Scientist: The target is a HigA family antidote protein from Pelagicoccus. The site is mostly helical, with loop residues from both ends of the chain, and the binder is a nanobody.

Target sequence: MGTICPGEILKEDYLDPLKISQNALGRALGVSPRAINEIVHGRRSITAQMSVRLGAYFRQSPRFWLNIQTECDIREALRSEKKLTAHIRPIGSVAEDPSGYGR

Starting binder: QVQLQESGGGLVQAGGSLRLSCAASGRTRLIYRTAWFRQTPGKEREFVAAINSFDGETLYADSVKGRLTISRGNAKNTVSLQMNVLKPDDTAVYYCAALTLANLEEYDYWGQGTQVTVSS

Backbone model:
């Protein structure tokens, strides 16, 4: 089912079509080109600060890239859900999460 | 950046069935949830059903449980709404909508709508 990779989206949907090099992006954001390269190759996560920088540059919500990174991370964790939760017992009567997400 | 196109609407007798389809194009990897809404003249749009892109989890309005089924379509980037045991009250324009990672707070992308008419 769907895998979402923030580095792939950055490269394929923004850098390549707009003809922006990783070096040029690093200069535009005031960050090292190594940080950009590592994000593109999936070796570095997008932080909140980087999400704000990317959003400002690309004229997007400051949350946009962090939303993608968060979904990527949750999908990865869920691949090991049985192992991660094997010894966790749900609390008996928390009212909560009536739906998790909105409609 | 996401475009949605509904199809499959039409006229059907009460008790009959219809299958609606929603085809997505553009930046479809960003779609978090695809939903169907419906609207009759003079009323607000009403949520019908939704499906999450990643895990296929579904959600239904109480008014349609057991009769309508949302699922991934046979073609890539499609979502279907199977509608069974249709009632005149199901008559409406049906809209496909997408919730994307660009904004998880509201549905920003909508199709043009497809008319479903259920005659008695």
């Amino acid at each position: 089912m769907g895998t979402i990779c923030p580095g792939e989206i950055l490269k394929e949907d923004y850098l390549d079509p707009l003809k922006i090099s990783q070096n040029a992006l690093g200069r535009a954001l005031g960050v090292s080109p190594r940080a950009i390269n590592e994000i593109v190759h999936g070796r570095r996560s997008i932080t909140a600060q980087m999400s704000v920088r990317l959003g400002a540059y690309f004229r997007q919500s400051p949350r946009f890239w962090l939303n993608i990174q968060t979904e990527c991370d949750i999908r990865e964790a869920l691949r090991s859900e049985k192992k991660l939760t094997a010894h966790i017992r749900p609390i008996g009567s928390v009212a909560e999460d009536p739906s998790g997400y909105g409609r | 950046q996401v475009q949605l196109q509904e199809s499959g609407g039409g006229l059907v007798q009460a008790g009959g069935s219809l299958r609606l389809s929603c085809a997505a194009s553009g930046r479809t990897r960003l779609i978090y949830r695809t939903a169907w809404f419906r609207q009759t003249p003079g009323k607000e749009r009403e949520f019908v059903a939704a499906i999450n892109s990643f895990d296929g989890e579904t959600l239904y309005a109480d008014s349609v449980k057991g009769r309508l089924t949302i699922s991934r379509g046979n073609a890539k980037n499609t979502v279907s709404l199977q509608m069974n045991v249709l009632k005149p009250d199901d008559t409406a324009v049906y809209y496909c909508a997408a919730l994307t990672l660009a904004n998880l707070e509201e549905y920003d992308y909508w199709g043009q709508g497809t008319q479903v008419t259920v005659s008695s």

Colleague: All structures and binding outcomes here are computed predictions, with no assay behind them. Numbering is sequential along each chain. Every swap is in the binder, made on the best design so far, the template.

Scientist: Binder Y32 in CDR1 touches target E71, D55 in CDR2 has no steady partner, and L101 in CDR3 meets target N67, I68 and E71. What is the impact of Y32->H, D55->T and L101->F?

Colleague: Predicted binding strength increases, and this mutant becomes the template. In a shifted pose, binder H32 and N52 hydrogen-bond to target E71, T55 reaches target I74 and L78, and F101 covers target F64, N67, I68 and E71. Polar pairing and broader packing probably share the credit.

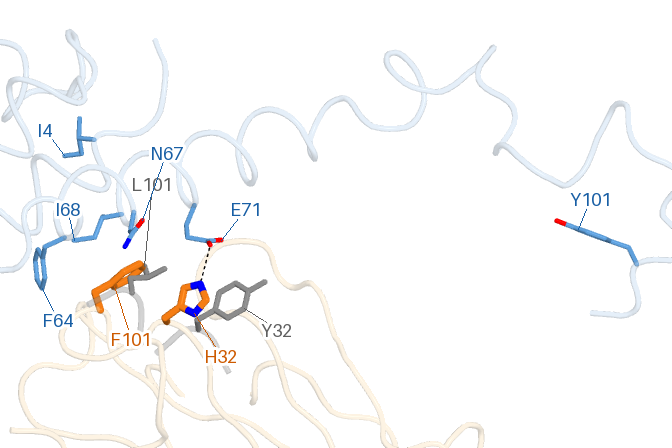
L101->F and Y32->H near target F64, I68 and E71, with old side chains gray, new ones orange and target residues blue. Here and below, any dashes link polar atoms that lie close in one sampled model; the description keeps to bonds found in a majority of the models.

Scientist: F101 covers that patch, while A102 grazes target F64. Are F101->L and A102->V bad news?

Colleague: Yes, very bad for predicted binding. V102 rests against target F64, but L101 does not, and H32 loses its hydrogen bond as the pose moves. Leucine may fill the patch less well than a ring.

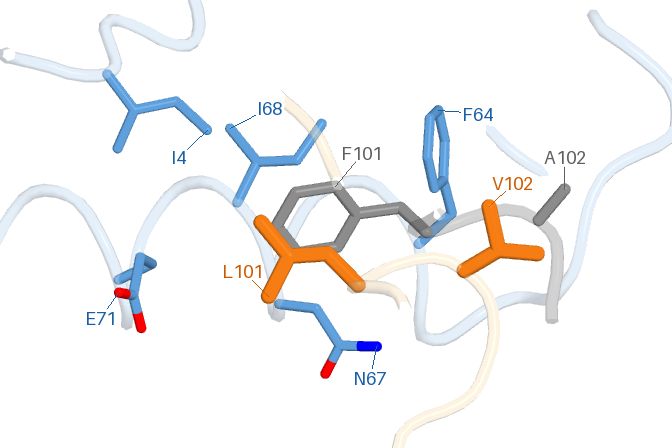
F101->L and A102->V beside target F64, N67, I68 and E71.

Scientist: N52 hydrogen-bonds to target E71, and A102 brushes target F64. Would N52->D with A102->K make binding worse or better?

Colleague: Much worse, as modelled. K102 contacts target F64, but D52 puts a negative charge near target E71, and T55 loses its packing. Repulsion between the acids plausibly shifts the binder.

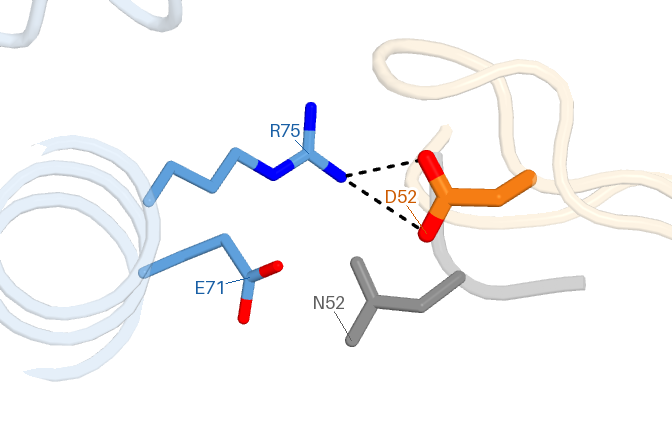
N52->D with target E71 and R75.

Scientist: R29 in CDR1 forms salt bridges with target E8, E12 and D13, and H32 bonds to target E71. What do R29->S and H32->Y do?

Colleague: Predicted binding falls sharply, with no reliable pose. Tyrosine allows a pose in the starting design, so I suspect the lost arginine charge.

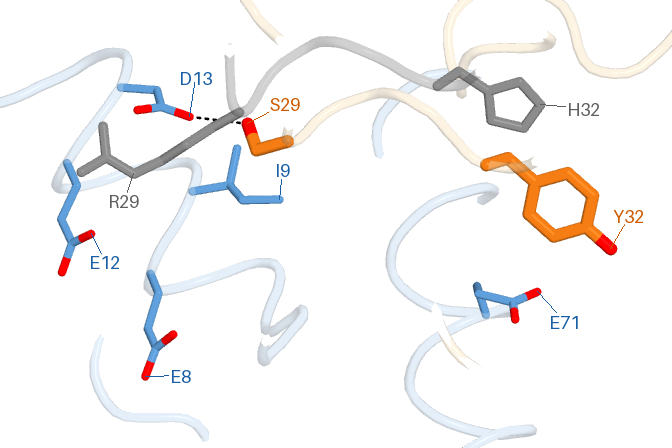
R29->S and H32->Y with target E8, E12, D13 and E71.

Scientist: T55 lies against target I74 and L78, and A102 skims target F64. Do T55->A and A102->G hurt?

Colleague: Yes, badly, by the prediction. A55 has no lasting contact, G102 only grazes target S61 and F64, and the shifted binder loses both hydrogen bonds to target E71. Alanine may be too short to brace CDR2.

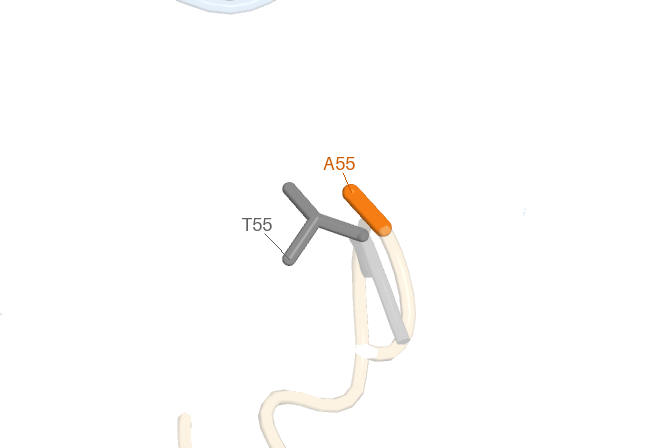
T55->A, with the old binder laid onto the new pose.

Scientist: R29 pairs with the target's acids, H32 with target E71, and F101 covers the patch around target I68. Would R29->K, H32->K and F101->E be worse or better?

Colleague: Far worse in predicted binding, without a dependable pose. Glutamate probably suits a greasy patch bordered by an acid poorly, though either lysine could contribute.

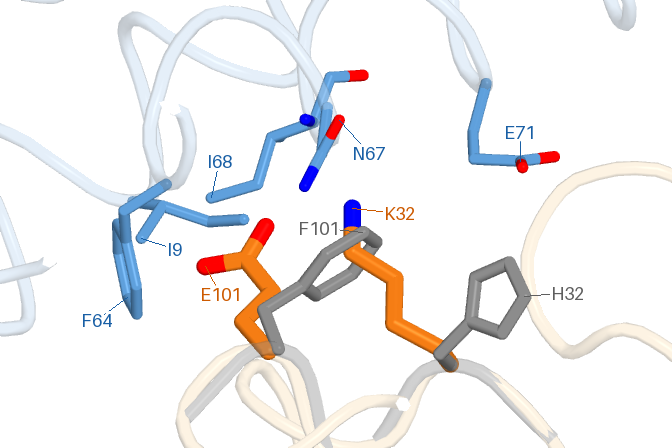
F101->E and H32->K laid onto the template's pose, near target F64, I68 and E71.

Scientist: E57 in CDR2 has no steady partner, and A102 hardly reaches target F64. How do E57->V and A102->T affect binding?

Colleague: Its computed strength drops steeply, and the binder cannot be placed with confidence. Those sparse contacts don't explain why.

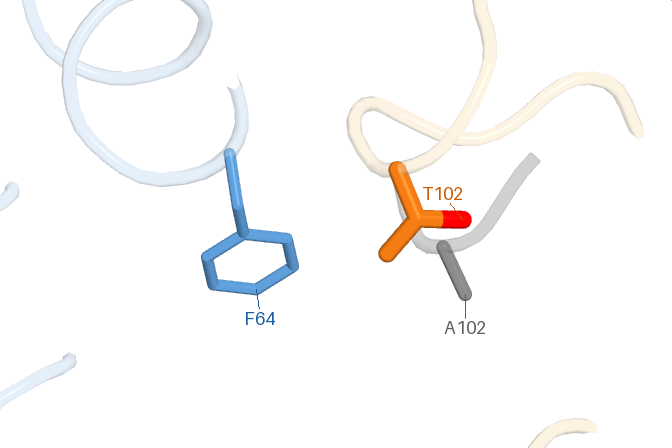
A102->T beside target F64.

Scientist: L30 in CDR1 and F101 both lean on target F64. Are L30->F and F101->Y bad news?

Colleague: Yes, predicted binding is far weaker, with no trustworthy pose. Two enlarged side chains may crowd the same patch.

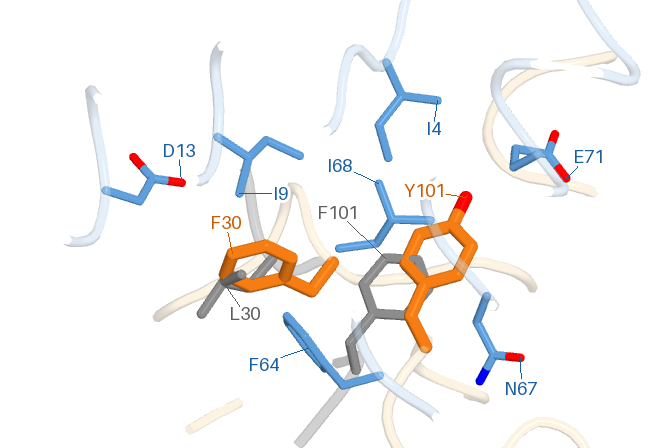
F101->Y and L30->F around target I9, F64 and I68.

Scientist: R29 holds the target's acids, F54 in CDR2 touches target I68, E71 and C72, and T55 meets target I74 and L78. Worse or better with R29->Q, F54->N and T55->I?

Colleague: Much worse, the prediction says, and the pose is unresolved. Losing a charge and an aromatic ring likely weakens two anchors together.

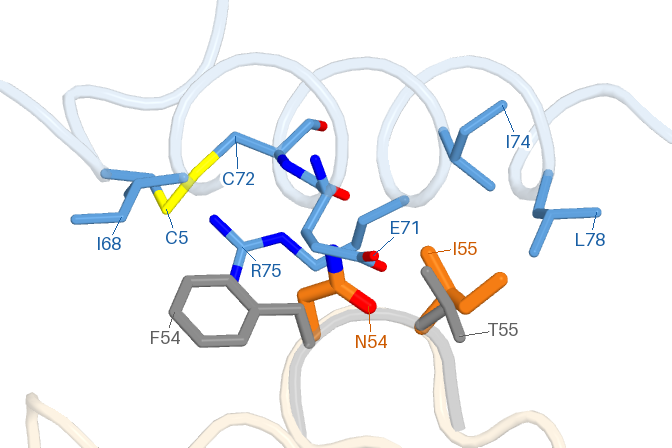
F54->N and T55->I laid onto the template's pose, near target I68, C72, I74 and L78.

Scientist: With R29 on those acids and T55 on target I74 and L78, what is the effect of R29->P and T55->S?

Colleague: Expected binding strength decreases greatly, and no clear pose emerges. Proline cannot form salt bridges and serine lacks threonine's methyl group, so both may cost contacts.

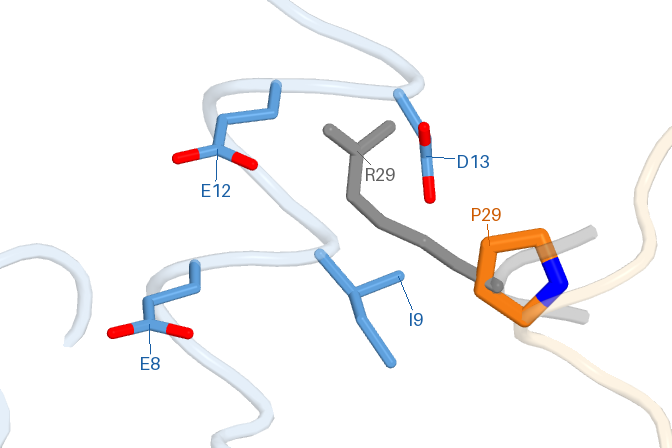
R29->P by target E8, I9, E12 and D13.

Scientist: F54 and F101 share target I68 and E71, while E57 lacks a regular partner. Are F54->L, E57->G and F101->Y harmful?

Colleague: Yes, severely for modelled binding, leaving the placement uncertain. The surface may prefer both phenylalanines, and glycine could loosen the loop.

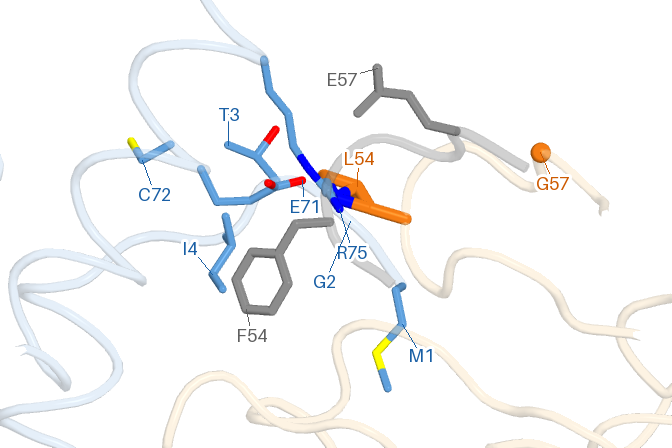
F54->L and E57->G with target I4, E71, C72 and R75.

Scientist: R27 in CDR1 hydrogen-bonds to the backbone of target D13 and rests on target Y14, while E57 is unengaged. Would R27->N and E57->I weaken or improve binding?

Colleague: They are predicted to weaken it greatly. N27 keeps no steady contact, I57 just brushes target L78, and binder R29 loses packing. Asparagine is probably too short to stand in for arginine.

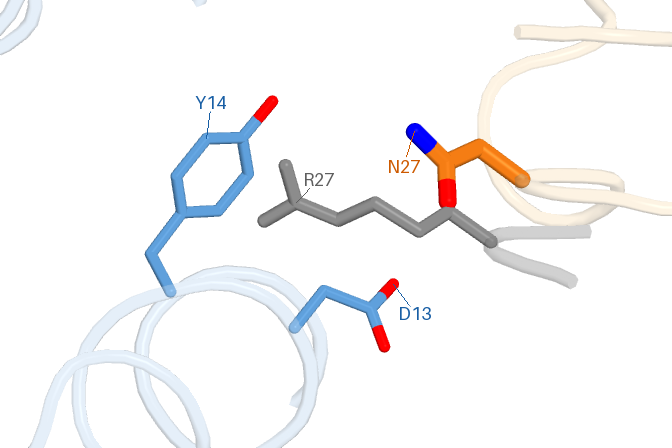
R27->N beside target D13 and Y14.

Scientist: R27 meets target D13 and Y14, R29 the acidic cluster, and L30 target F64. What impact do R27->L, R29->K and L30->A have?

Colleague: Computed binding strength plunges, with no credible pose. Keeping a positive charge at binder position 29 seems insufficient, at least when its neighbours shrink.

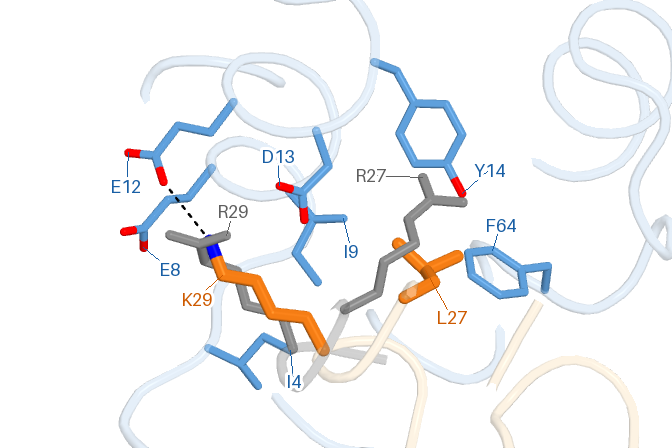
R29->K and R27->L near target E8, E12, D13 and Y14.

Scientist: N52 bonds to target E71, and E57 holds nothing steadily. Are N52->E and E57->V bad news?

Colleague: Yes, predicted binding is weaker. The pose shifts, E52 finds no stable partner, V57 grazes target S99, and H32 lets go of target E71. That glutamate again seems to disfavor a nearby acid.

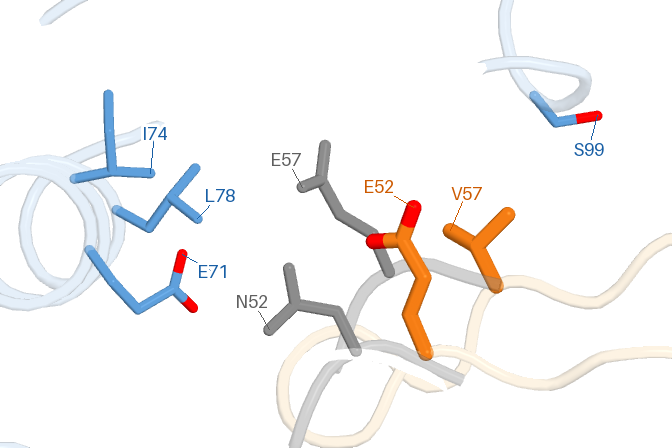
N52->E and E57->V with target E71, I74, L78 and S99.

Scientist: R27 sits at target D13 and Y14, and L30 against target F64. Would R27->Y and L30->R make things worse or better?

Colleague: Far worse for expected binding, and no pose is convincing. Arginine may be unwelcome against the hydrophobic patch, and tyrosine may miss the backbone hydrogen bond.

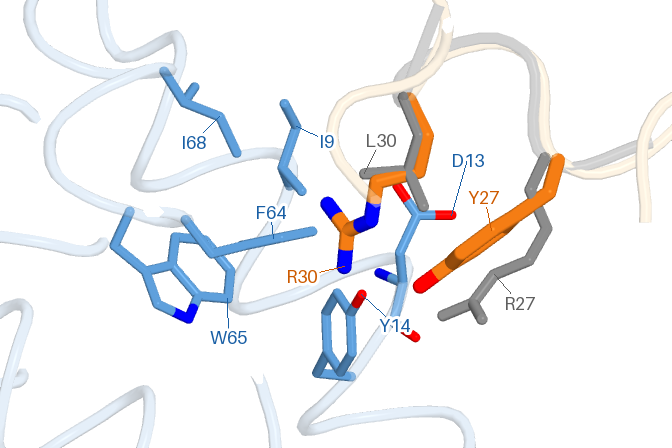
L30->R and R27->Y laid onto the template's pose, near target D13, Y14 and F64.

Scientist: In the template, R33 in CDR1 has no steady contact, and L104 in CDR3 touches target N67. What do R33->K and L104->P do to binding?

Colleague: Its predicted strength increases greatly, making this mutant the template. K33 hydrogen-bonds to the backbone of target Y101 and G102, while P104 makes no lasting contact. Binder F47 gains packing against target R103, and R29 against target E8 and D13. Lysine may secure the target's tail and proline may stiffen CDR3, but their effects can't be separated.

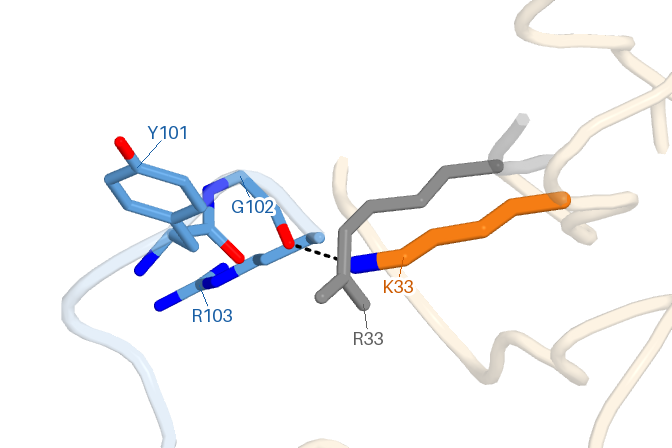
R33->K with target Y101, G102 and R103.

Scientist: R29 now bridges to target E8 and D13 and also touches target I4, I9 and E12. F101 still covers the patch around target I68. Do R29->Y and F101->H spell trouble?

Colleague: Yes, modelled binding is much weaker, without a reliable pose. The likely costs are lost salt bridges and a smaller, more polar ring on the patch.

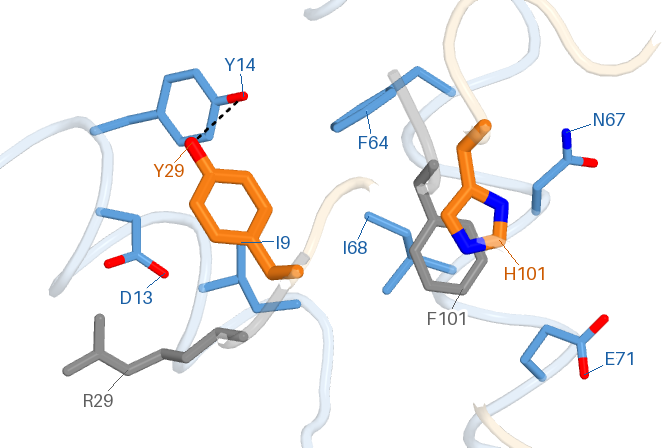
R29->Y and F101->H near target I9, D13, F64 and I68.

Scientist: R29 has those same partners, F54 contacts target I4, I68, E71 and C72, and G56 in CDR2 skims target M1. Worse or better with R29->I, F54->I and G56->R?

Colleague: Much worse, as predicted, with the placement in doubt. Isoleucine offers neither charge nor a flat ring, and arginine may not fit where glycine sits.

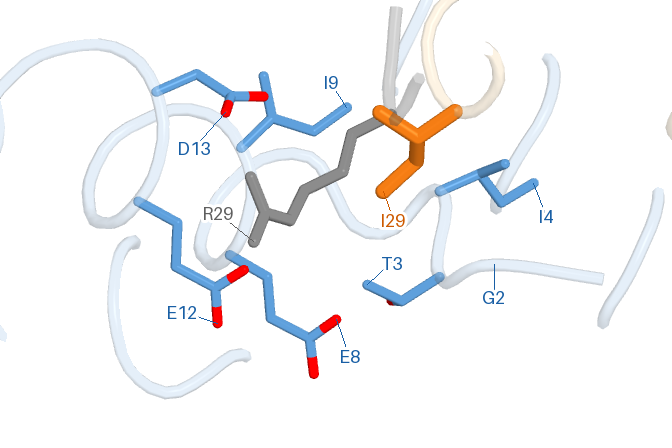
R29->I among target I4, E8, I9, E12 and D13.

Scientist: Which design is best overall?

Colleague: The one carrying Y32->H, R33->K, D55->T, L101->F and L104->P. Its predicted binding is far better than the starting binder's, and its interface is modelled with confidence.

Final sequence: QVQLQESGGGLVQAGGSLRLSCAASGRTRLIHKTAWFRQTPGKEREFVAAINSFTGETLYADSVKGRLTISRGNAKNTVSLQMNVLKPDDTAVYYCAALTFANPEEYDYWGQGTQVTVSS

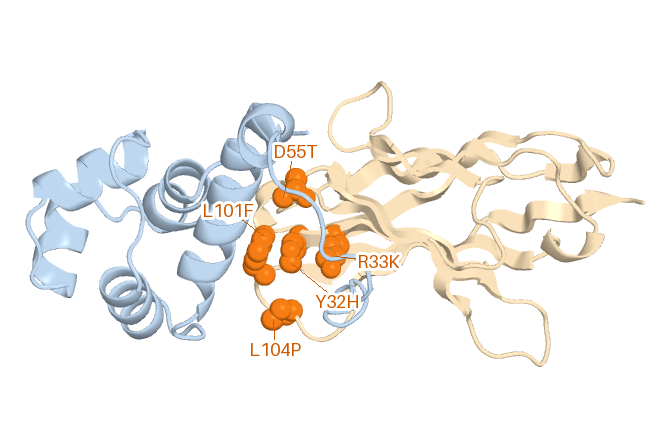
The final complex, with the target pale blue, the binder pale orange and side chains that differ from the start as orange spheres.

Scientist: So what does this target want from a binder?

Colleague: The swaps all come in groups, so each position's role is inferred. The predictions favor arginines at binder positions 27 and 29, facing target Y14 and the acidic helix, and hydrogen-bond donors H32 and N52 for target E71. They favor hydrophobic L30, F54 and F101 around target F64 and I68, with T55 against target I74. At the target's tail they favor K33, supported by binder F47, L59 and Y107, in a design that also carries P104.

They disfavor acids at binder position 52 and mutants that replace R27, L30, F54, T55, F101 or A102. The most repeated warning concerns binder R29: every mutant without it lacks a reliable pose, even when lysine keeps the charge.